Design review: a two-helix minibinder against a bacterial TetR/AcrR family regulator

The most distinctive feature of this site was a tyrosine on the target, the last in a row of three and followed directly by a phenylalanine. Five side chains of the starting binder rested against it. The target was a TetR/AcrR family transcriptional regulator from Mesorhizobium, and the sequence shown may be only one domain of it. Proteins of this family typically bind DNA and regulate genes. The binder was a 63-residue minibinder, with two helices joined by a linker of alternating serine and aspartate.

Every structure, contact and outcome described here was computed, not measured in a laboratory, so whether any of these designs really binds is unknown.

Target sequence: MRVALELMTEKGFLSTGIEEVLSRSEVPRGSFYYYFPSKEAFGLEAIDAYDAFFANKIEKFLGNQRRSTIERIVAFMDDAEHGMSKYEFRRGCLVGNLGQEMGALPGSFRTKLVAVLQGWERRFAVCIADGQLRNEISDHLDPERLARLFWTGWEGAVLRAKLESNPQPLHIFGDAFLEILKAR

Starting binder sequence: EDDEDELALGVRQVLAKKAKKFKKKKKSDSDSDSDSDSDSDEELEEMFELLEDAFMVLIIFLQ

This is the structural model for those sequences.
């Protein structure tokens, strides 16, 4: 236990997790390094795979032209709550979890995670701007700033929902955000 | 339910790019006969199945 704690504080949760997975896998280390020049490269590819999945989910809900902008955002939040409830709130967001790793997160990971979050924000900003053009939400606030606010608060809400094992943080943030969108 | 299936698709997309890049590099570097290429394709597919499992475990662990 003491040695594991020292490894986690020095090398970080991500580095230790990659090492453990590779140590337990049947993938030979020589063959692994032929395909992936480093454990860092393997971890970056895992982030890309998660982004491919999650970006498609965002597009599924926010791109649904058959619904109002508010309905699209509510559907996204409801789906996330359902997904967390399915695993009893033991799982959160990979990107948010890694973004909170202190001191051990390599610069390549920071750059990747920032880019992923910025991509998610752009998708939300497009949806919000469309809602403003449709007169479905208030048009006095910048869609890009609203998208940044959403993701900053939503990742915090997901963190709290996981920590507290209940959906209330999602509801509290979600309700407040929708009030901001509707305010005249 | 659908989320694990969609995540597996994301993992496969990443691995498919690796597989194409590796096969392309192998062709340009090698004069080996076709029998050797057939055995290499099976070994490559088996390796990427293990890598898919490793990616899925890591992503779940990090969530």
């Amino acid at each position: 236990m003491r040695v594991a704690l020292e490894l986690m504080t020095e090398k970080g949760f991500l580095s230790t997790g990659i090492e453990e997975v590779l140590s337990r896998s049947e993938v030979p280390r020589g063959s692994f390094y032929y395909y992936f020049p480093s454990k860092e490269a393997f971890g970056l590819e895992a982030i890309d795979a998660y982004d491919a999945f999650f970006a498609n989910k965002i597009e599924k809900f926010l791109g649904n032209q058959r619904r109002s902008t508010i309905e699209r955002i509510v559907a996204f939040m409801d789906d996330a709550e359902h997904g967390m409830s399915k695993y009893e709130f033991r799982r959160g967001c990979l990107v948010g979890n890694l973004g909170q790793e202190m001191g051990a997160l390599p610069g390549s990971f920071r750059t990747k995670l920032v880019a992923v979050l910025q991509g998610w924000e752009r998708r939300f900003a497009v949806c919000i701007a469309d809602g403003q053009l449709r007169n479905e939400i208030s048009d006095h606030l910048d869609p890009e700033r609203l998208a940044r606010l959403f993701w900053t608060g939503w990742e915090g809400a997901v963190l709290r929902a996981k920590l507290e094992s209940n959906p209330q943080p999602l509801h509290i943030f979600g309700d407040a955000f929708l009030e901001i969108l509707k305010a005249r | 339910e659908d989320d694990e299936d969609e995540l597996a698709l994301g993992v496969r997309q990443v691995l498919a790019k690796k597989a194409k890049k590796f096969k392309k590099k192998k062709k340009s570097d090698s004069d080996s006969d076709s029998d050797s290429d057939s055995d290499s394709d099976e070994e490559l597919e088996e390796m990427f199945e293990l890598l898919e499992d490793a990616f899925m475990v890591l992503i779940i662990f990090l969530q």

The distinctive tyrosine was the target's Tyr35. In the starting model, the binder's Lys18, Phe22, Leu44, Met47 and Phe48 all met it. Nearby, the binder's Leu51, Phe55 and Leu58 filled a greasy groove lined by the target's Val21, Val27, Phe32, Phe36 and Phe42. Toward the end of helix 2, Leu62 sat among the target's Phe13, Leu14, Leu94 and Leu98. Helix 1 supplied Leu7, against the target's Tyr50 and Phe53, and most of the charged pairs: Asp3 with Lys57, Glu4 with Arg91 and Lys18 with Glu45.

Round 1. The mutation was leucine 44 to valine, on helix 2. Leu44 had rested on the target's Tyr35. The variant was scored computationally against the parent sequence, and its predicted binding was judged equivalent, so the parent sequence stayed unchanged. Val44 only grazed Tyr35, and a few contacts made by the binder's Val14 and Leu50 also dropped out of the model. Valine is shorter than leucine but just as greasy, which may be why the change cost so little.

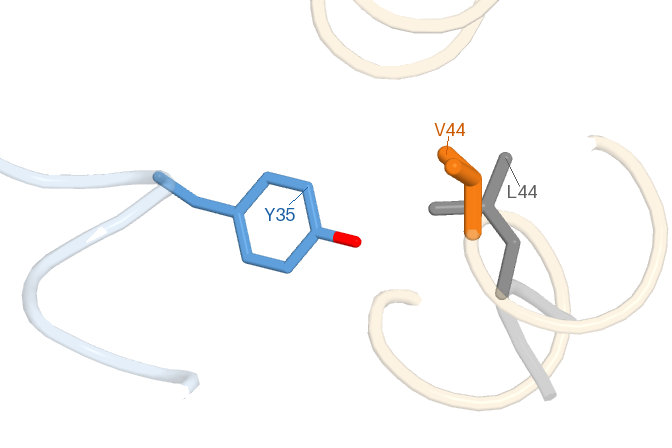
Close-up of leucine 44 to valine, with the old side chain in gray, the new one in orange and the target's Tyr35 in blue. Only one of the repeated predictions is pictured each time, with dashes for its possible hydrogen bonds; some don't hold up in repeat predictions, and the text doesn't count them.

Round 2. Two mutations came together: glutamate 4 to threonine and methionine 47 to lysine. Glu4, on helix 1, had hydrogen-bonded to the target's Tyr87 and paired with the positive charge of Arg91. Met47, on helix 2, had covered the target's Val27, Pro28, Ser31 and Tyr35. As far as binding the target goes, the pair was predicted to be detrimental, and it was dropped. The model did not place this variant reliably, so its new contacts cannot be read. Losing a negative charge near Arg91 and putting a charge on a largely greasy patch could each have hurt; this round could not separate them.

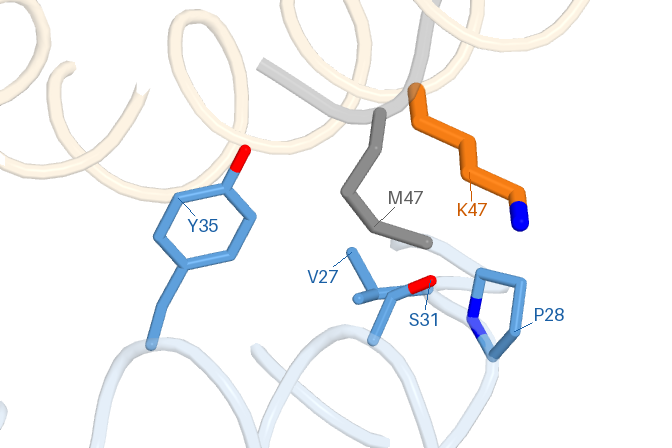
Close-up of methionine 47 to lysine, with the target's Val27, Pro28, Ser31 and Tyr35.

Round 3. The mutation was isoleucine 60 to valine, near the end of helix 2, where Ile60 had only brushed the target's Arg91. Relative to the parent sequence, it was predicted to be neutral for binding the target, and it was not carried forward. Val60 touched Arg91 more firmly, while the binder's Glu4 lost its salt bridge to that same arginine. One contact may simply have offset the other.

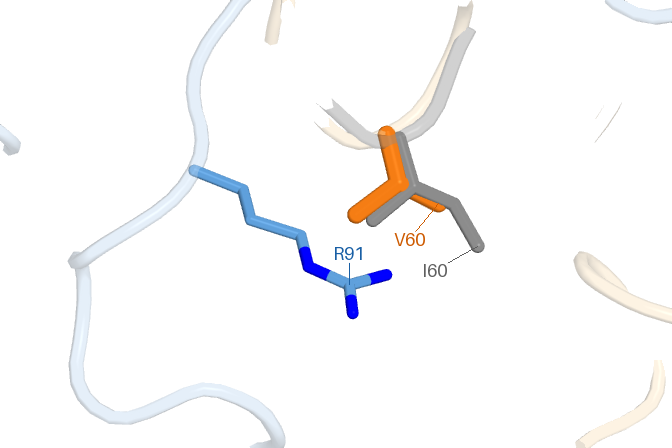
Close-up of isoleucine 60 to valine beside the target's Arg91.

Round 4. Leucine 50 to arginine was combined with leucine 62 to valine, both on helix 2. Leu50 had lain against the target's Glu26 and Val27. Leu62 had sat among Phe13, Leu14, Leu94 and Leu98, and its backbone had hydrogen-bonded to the target's Asn97. The double mutation was expected to weaken binding, and the parent sequence was kept. Neither new side chain was positioned with confidence. A shorter side chain at 62 may have filled its greasy pocket less well, but the effect of arginine at 50 remained unknown.

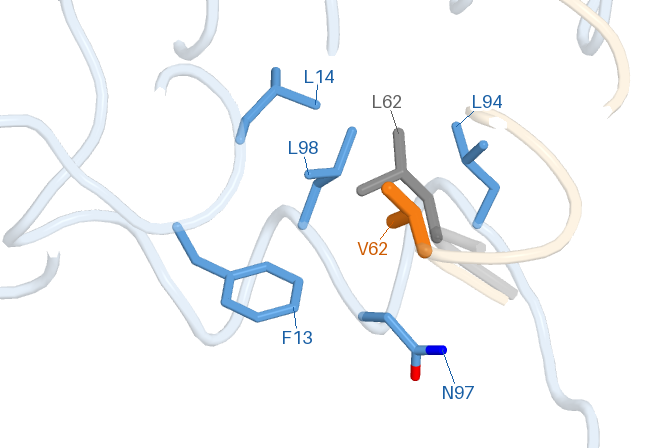
Close-up of leucine 62 to valine, with the target's Phe13, Leu14, Leu94, Asn97 and Leu98.

Round 5. The mutation was phenylalanine 48 to methionine, on helix 2. Phe48 had stacked its bulk against the target's Tyr35. The variant was scored computationally against the parent sequence, and its predicted binding was judged better, so it became the new parent sequence. Met48 kept the contact with Tyr35, and the binder's Val57 gained one with the target's Val21. Methionine is long and flexible, and may have settled against the tyrosine more easily than a rigid ring.

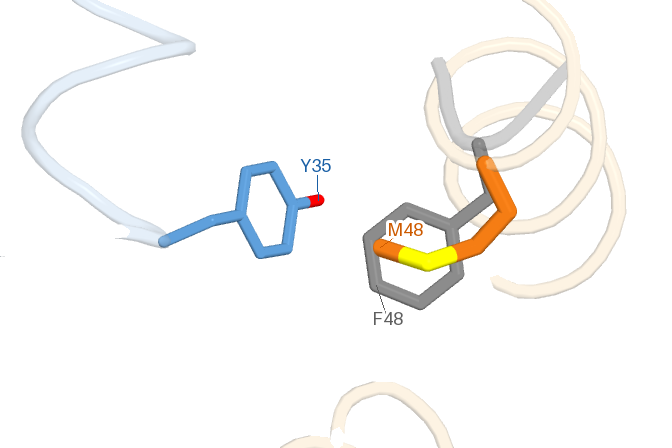
Close-up of phenylalanine 48 to methionine against the target's Tyr35.

Round 6. Methionine 48 to leucine was paired with leucine 50 to asparagine. Met48 had been resting on the target's Tyr35, and Leu50 on its Glu26. As far as binding the target goes, this combination was predicted to be detrimental, and it was set aside. Leu48 held no lasting contact with the target, and Asn50 only skimmed Ser25, Glu26 and Val27. On helix 1, Leu7 lost Tyr50 and Val14 lost Ala49. Leucine's shorter reach at 48 is one plausible cause, though asparagine at 50 may have contributed.

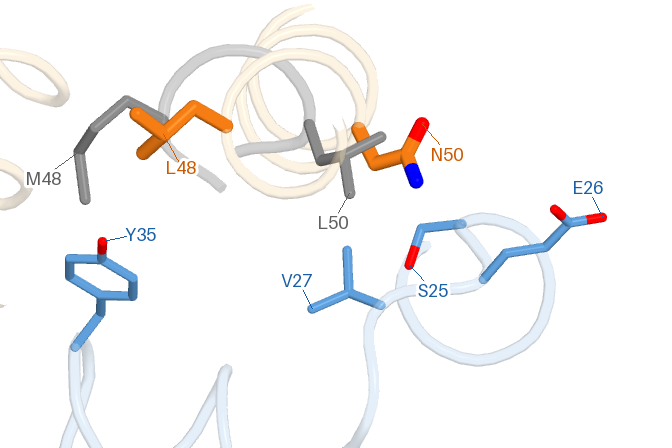
Close-up of methionine 48 to leucine and leucine 50 to asparagine, with the target's Ser25, Glu26, Val27 and Tyr35.

Round 7. Lysine 18 to tyrosine was joined by leucine 51 to threonine. The side chain of Lys18, on helix 1, had hydrogen-bonded to the backbone of the target's Tyr35, lain along Phe36 and formed a salt bridge with Glu45. Leu51, on helix 2, had nestled against Val27, Tyr35 and Phe36. Relative to the parent sequence, the pair was predicted to be strongly detrimental to binding, and it was rejected. No trustworthy placement emerged. Tyrosine could not replace the positive charge facing Glu45, and threonine brought a smaller, more polar side chain to a greasy spot; either could have been responsible.

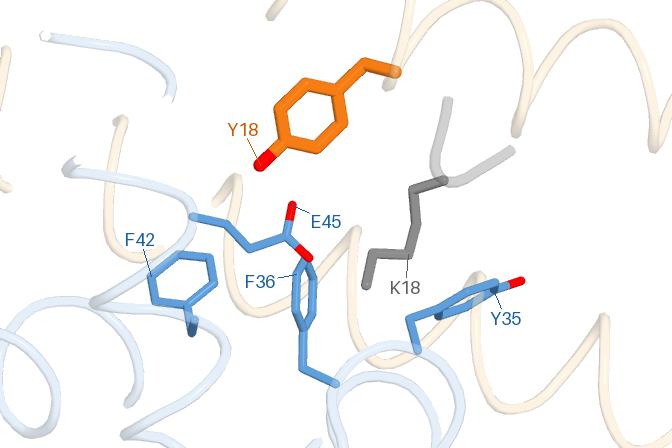
Close-up of lysine 18 to tyrosine, laid onto the earlier design's pose, with the target's Tyr35, Phe36, Phe42 and Glu45.

Round 8. Methionine 47 to lysine returned, this time alone. In the current parent sequence, Met47 touched the target's Ser31 and Tyr35. The mutation was expected to weaken binding, and the parent sequence stood. Lys47 still met Ser31 and Tyr35, and the binder's Lys18 even added a contact with Glu45, so the contact pattern does not account for the loss. One possibility is the cost of settling a charged side chain where a greasy one had been.

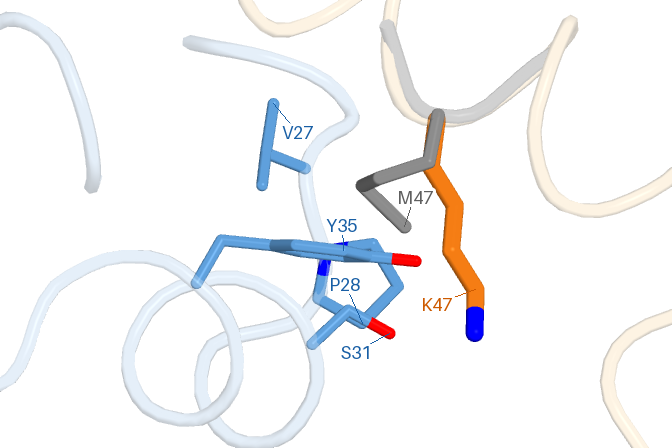
Close-up of methionine 47 to lysine tested alone, with the target's Val27, Pro28, Ser31 and Tyr35.

Round 9. The mutation was leucine 58 to arginine, on helix 2. Leu58 had been tucked between the target's Ile18, Val21 and Phe42. The variant was scored computationally against the parent sequence, and its predicted binding was judged far worse, so it went no further. The model gave no dependable position for Arg58. The likely reason is that a large, charged side chain had replaced a greasy one among three greasy neighbors.

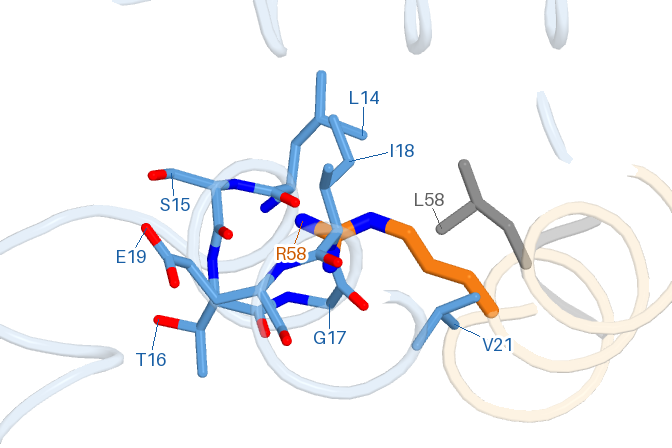
Close-up of leucine 58 to arginine, laid onto the earlier design's pose, with the target's Leu14 through Glu19 and Val21.

Round 10. Lysine 18 to arginine was combined with phenylalanine 55 to methionine. Lys18 was still bonded to the backbone of the target's Tyr35, resting on Phe36 and paired with Glu45. Phe55, on helix 2, had touched Phe36, Phe42, Glu45 and Ala46. As far as binding the target goes, the pair was predicted to be beneficial, and both mutations entered the parent sequence. Arg18 reproduced all of lysine's contacts. Met55 gave up Phe36 but kept the other three, while the binder's Leu15 picked up Phe36 and Leu51 picked up Phe32. Two contacts elsewhere were lost. Arginine preserved the positive charge facing Glu45, but the gain cannot be divided between the two mutations.

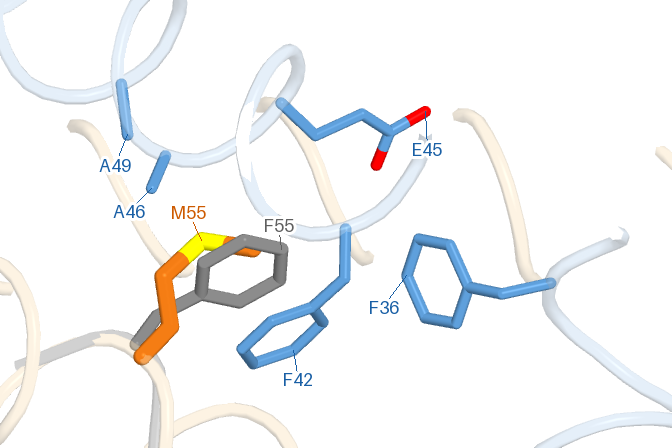
Close-up of phenylalanine 55 to methionine, with the target's Phe36, Phe42, Glu45, Ala46 and Ala49.

Round 11. Leucine 7 to tyrosine was paired with arginine 18 back to lysine, both on helix 1. Leu7 had lain against the target's Tyr50 and Phe53; Arg18 had held the backbone of Tyr35, Phe36 and Glu45. Relative to the parent sequence, this pair was predicted to be strongly detrimental to binding, and it was discarded. Neither residue was placed reliably. Lysine had served at 18 in earlier parent sequences, so the bulkier, more polar tyrosine at 7 is the likelier suspect, though this was not isolated.

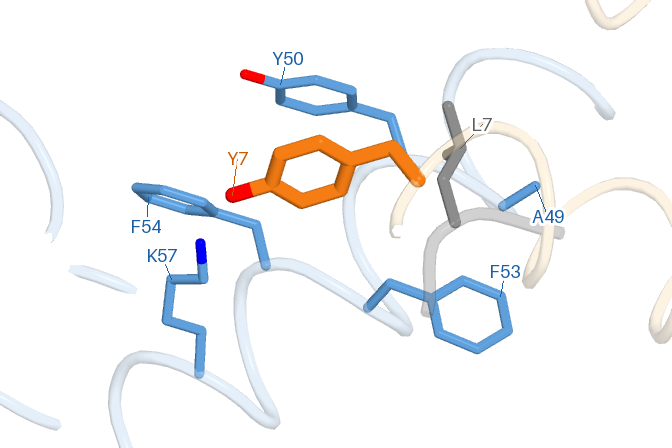
Close-up of leucine 7 to tyrosine, with the target's Ala49, Tyr50, Phe53, Phe54 and Lys57.

Round 12. The mutation was leucine 51 to valine, made alone. Leu51 now touched four target residues: Val27, Phe32, Tyr35 and Phe36. The change was expected to weaken binding severely, and the parent sequence was retained. The variant's contacts could not be read with confidence. Valine is also greasy, so the smaller size of its side chain is the probable problem.

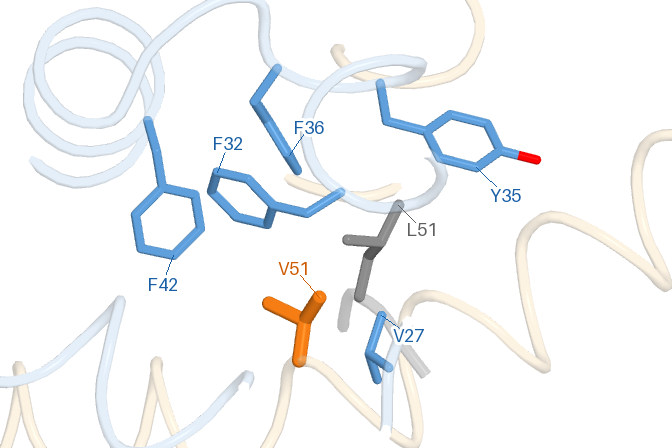
Close-up of leucine 51 to valine, with the target's Val27, Phe32, Tyr35, Phe36 and Phe42.

Round 13. Leucine 51 to phenylalanine came with alanine 54 to leucine. Leu51 occupied the same greasy groove as before, and Ala54, one turn along helix 2, only brushed the target's Val21, Ser25 and Phe42. The double variant was scored computationally against the parent sequence, and its predicted binding was judged far worse; it was not adopted. Its pose was too uncertain to interpret. Both mutations added bulk where the helix met the target, so crowding is a reasonable guess, at one position or both.

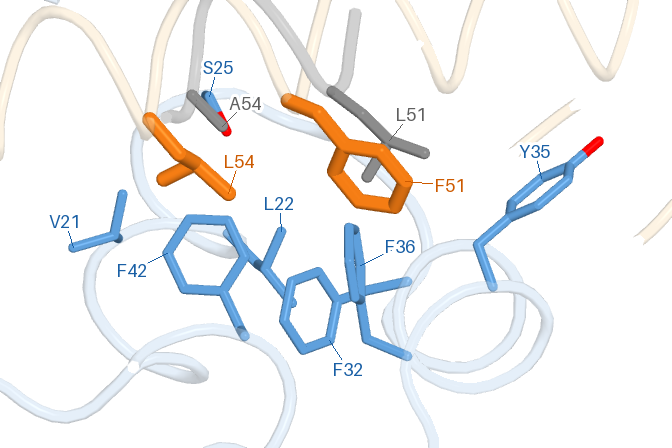
Close-up of leucine 51 to phenylalanine and alanine 54 to leucine, with the target's Val21, Leu22, Ser25, Phe32, Tyr35, Phe36 and Phe42.

Round 14. Valine 14 to phenylalanine was combined with leucine 51 to asparagine. Val14, on helix 1, had rested on the target's Asp48 and Ala49, while Leu51 kept its four contacts in the groove. As far as binding the target goes, the pair was predicted to be severely detrimental, and the parent sequence remained in place. Again, no new contacts could be trusted. Asparagine is polar and suits a greasy groove poorly, but the larger ring at 14 may have done harm too.

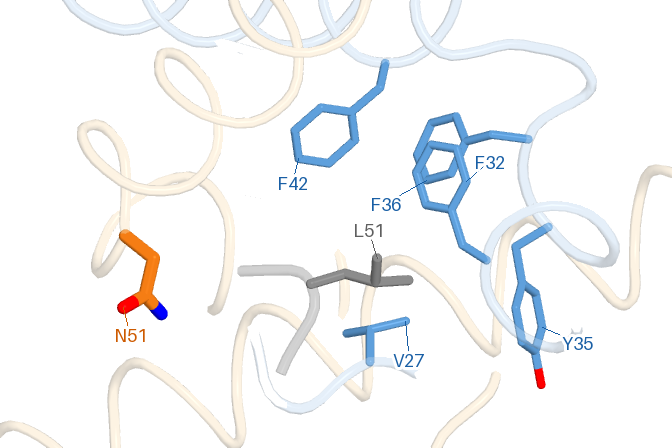
Close-up of leucine 51 to asparagine, laid onto the earlier design's pose, with the target's Val27, Phe32, Tyr35, Phe36 and Phe42.

Round 15. Glutamate 6 to leucine was made with leucine 7 to tryptophan, side by side on helix 1. Glu6 had touched the target's Phe53, and Leu7 had touched both Phe53 and Tyr50. Relative to the parent sequence, the pair was predicted to be strongly detrimental to binding, and it was abandoned. The model settled on no reliable arrangement. Tryptophan is much larger than leucine and may not have fitted at 7, but the share owed to position 6 is unknown.

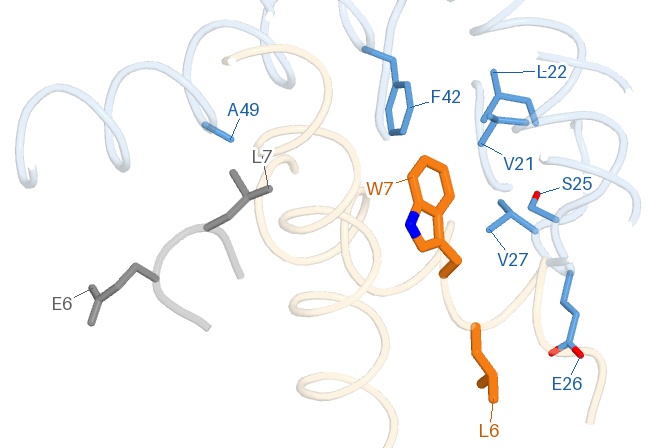
Close-up of glutamate 6 to leucine and leucine 7 to tryptophan, laid onto the earlier design's pose, with the target's Val21, Leu22, Ser25, Glu26, Val27, Phe42 and Ala49.

Round 16. Leucine 44 to valine returned, now with leucine 50 to lysine. Leu44 had touched the target's Tyr35, and Leu50 its Glu26. The pair was expected to improve binding, and both mutations were carried forward. Val44 kept Tyr35 and Lys50 kept Glu26, so the list of contacts at these positions did not change. Lysine's positive charge near the negative Glu26 may have helped. Valine at 44 had looked neutral in an earlier parent sequence, but the two were not separated here.

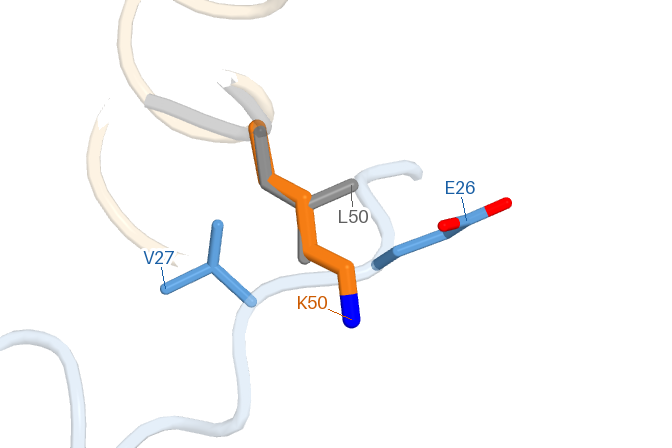
Close-up of leucine 50 to lysine, with the target's Glu26 and Val27.

The last variant was the overall best. It differed from the starting binder by arginine at 18, valine at 44, methionine at 48, lysine at 50 and methionine at 55. Its predicted binding was far better than the starting design's, and its interface was modelled with confidence.

Final binder sequence: EDDEDELALGVRQVLAKRAKKFKKKKKSDSDSDSDSDSDSDEEVEEMMEKLEDAMMVLIIFLQ

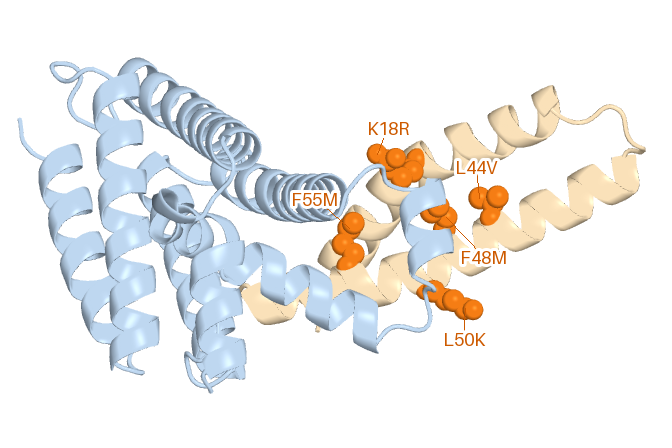
The whole final complex, with the target in pale blue, the binder in pale orange and the side chains that differ from the start as orange spheres.

What this target wants from a binder, as far as the predictions show, is a greasy helix 2 in the groove beside Tyr35, supported by helix 1. Position 51 was the most demanding. The predictions favor leucine there: valine alone was strongly penalized, and threonine, phenylalanine and asparagine all failed in company with other mutations. Position 58 also calls for a greasy side chain, since arginine alone was heavily penalized among Ile18, Val21 and Phe42.

Against Tyr35, the predictions favor methionine at 47 over lysine, and methionine at 48 over phenylalanine. Position 44 accepted leucine or valine. At 55, methionine appeared in a better design, but only alongside arginine at 18. Position 18 appears to want a positive charge facing Glu45, and both lysine and arginine kept that pairing. Lysine at 50, near Glu26, is promising but was tested only together with valine at 44; arginine there failed in a pair that also changed 62.

On helix 1, the predictions favor keeping leucine at 7, because tyrosine and tryptophan both appeared in much weaker designs, though never alone. Leucine at 62 is best kept on similarly incomplete evidence. The main things to avoid are charge or polarity in the greasy groove, and any change of size at 51. Mutations tested only in pairs deserve to be tried singly before much is built on them.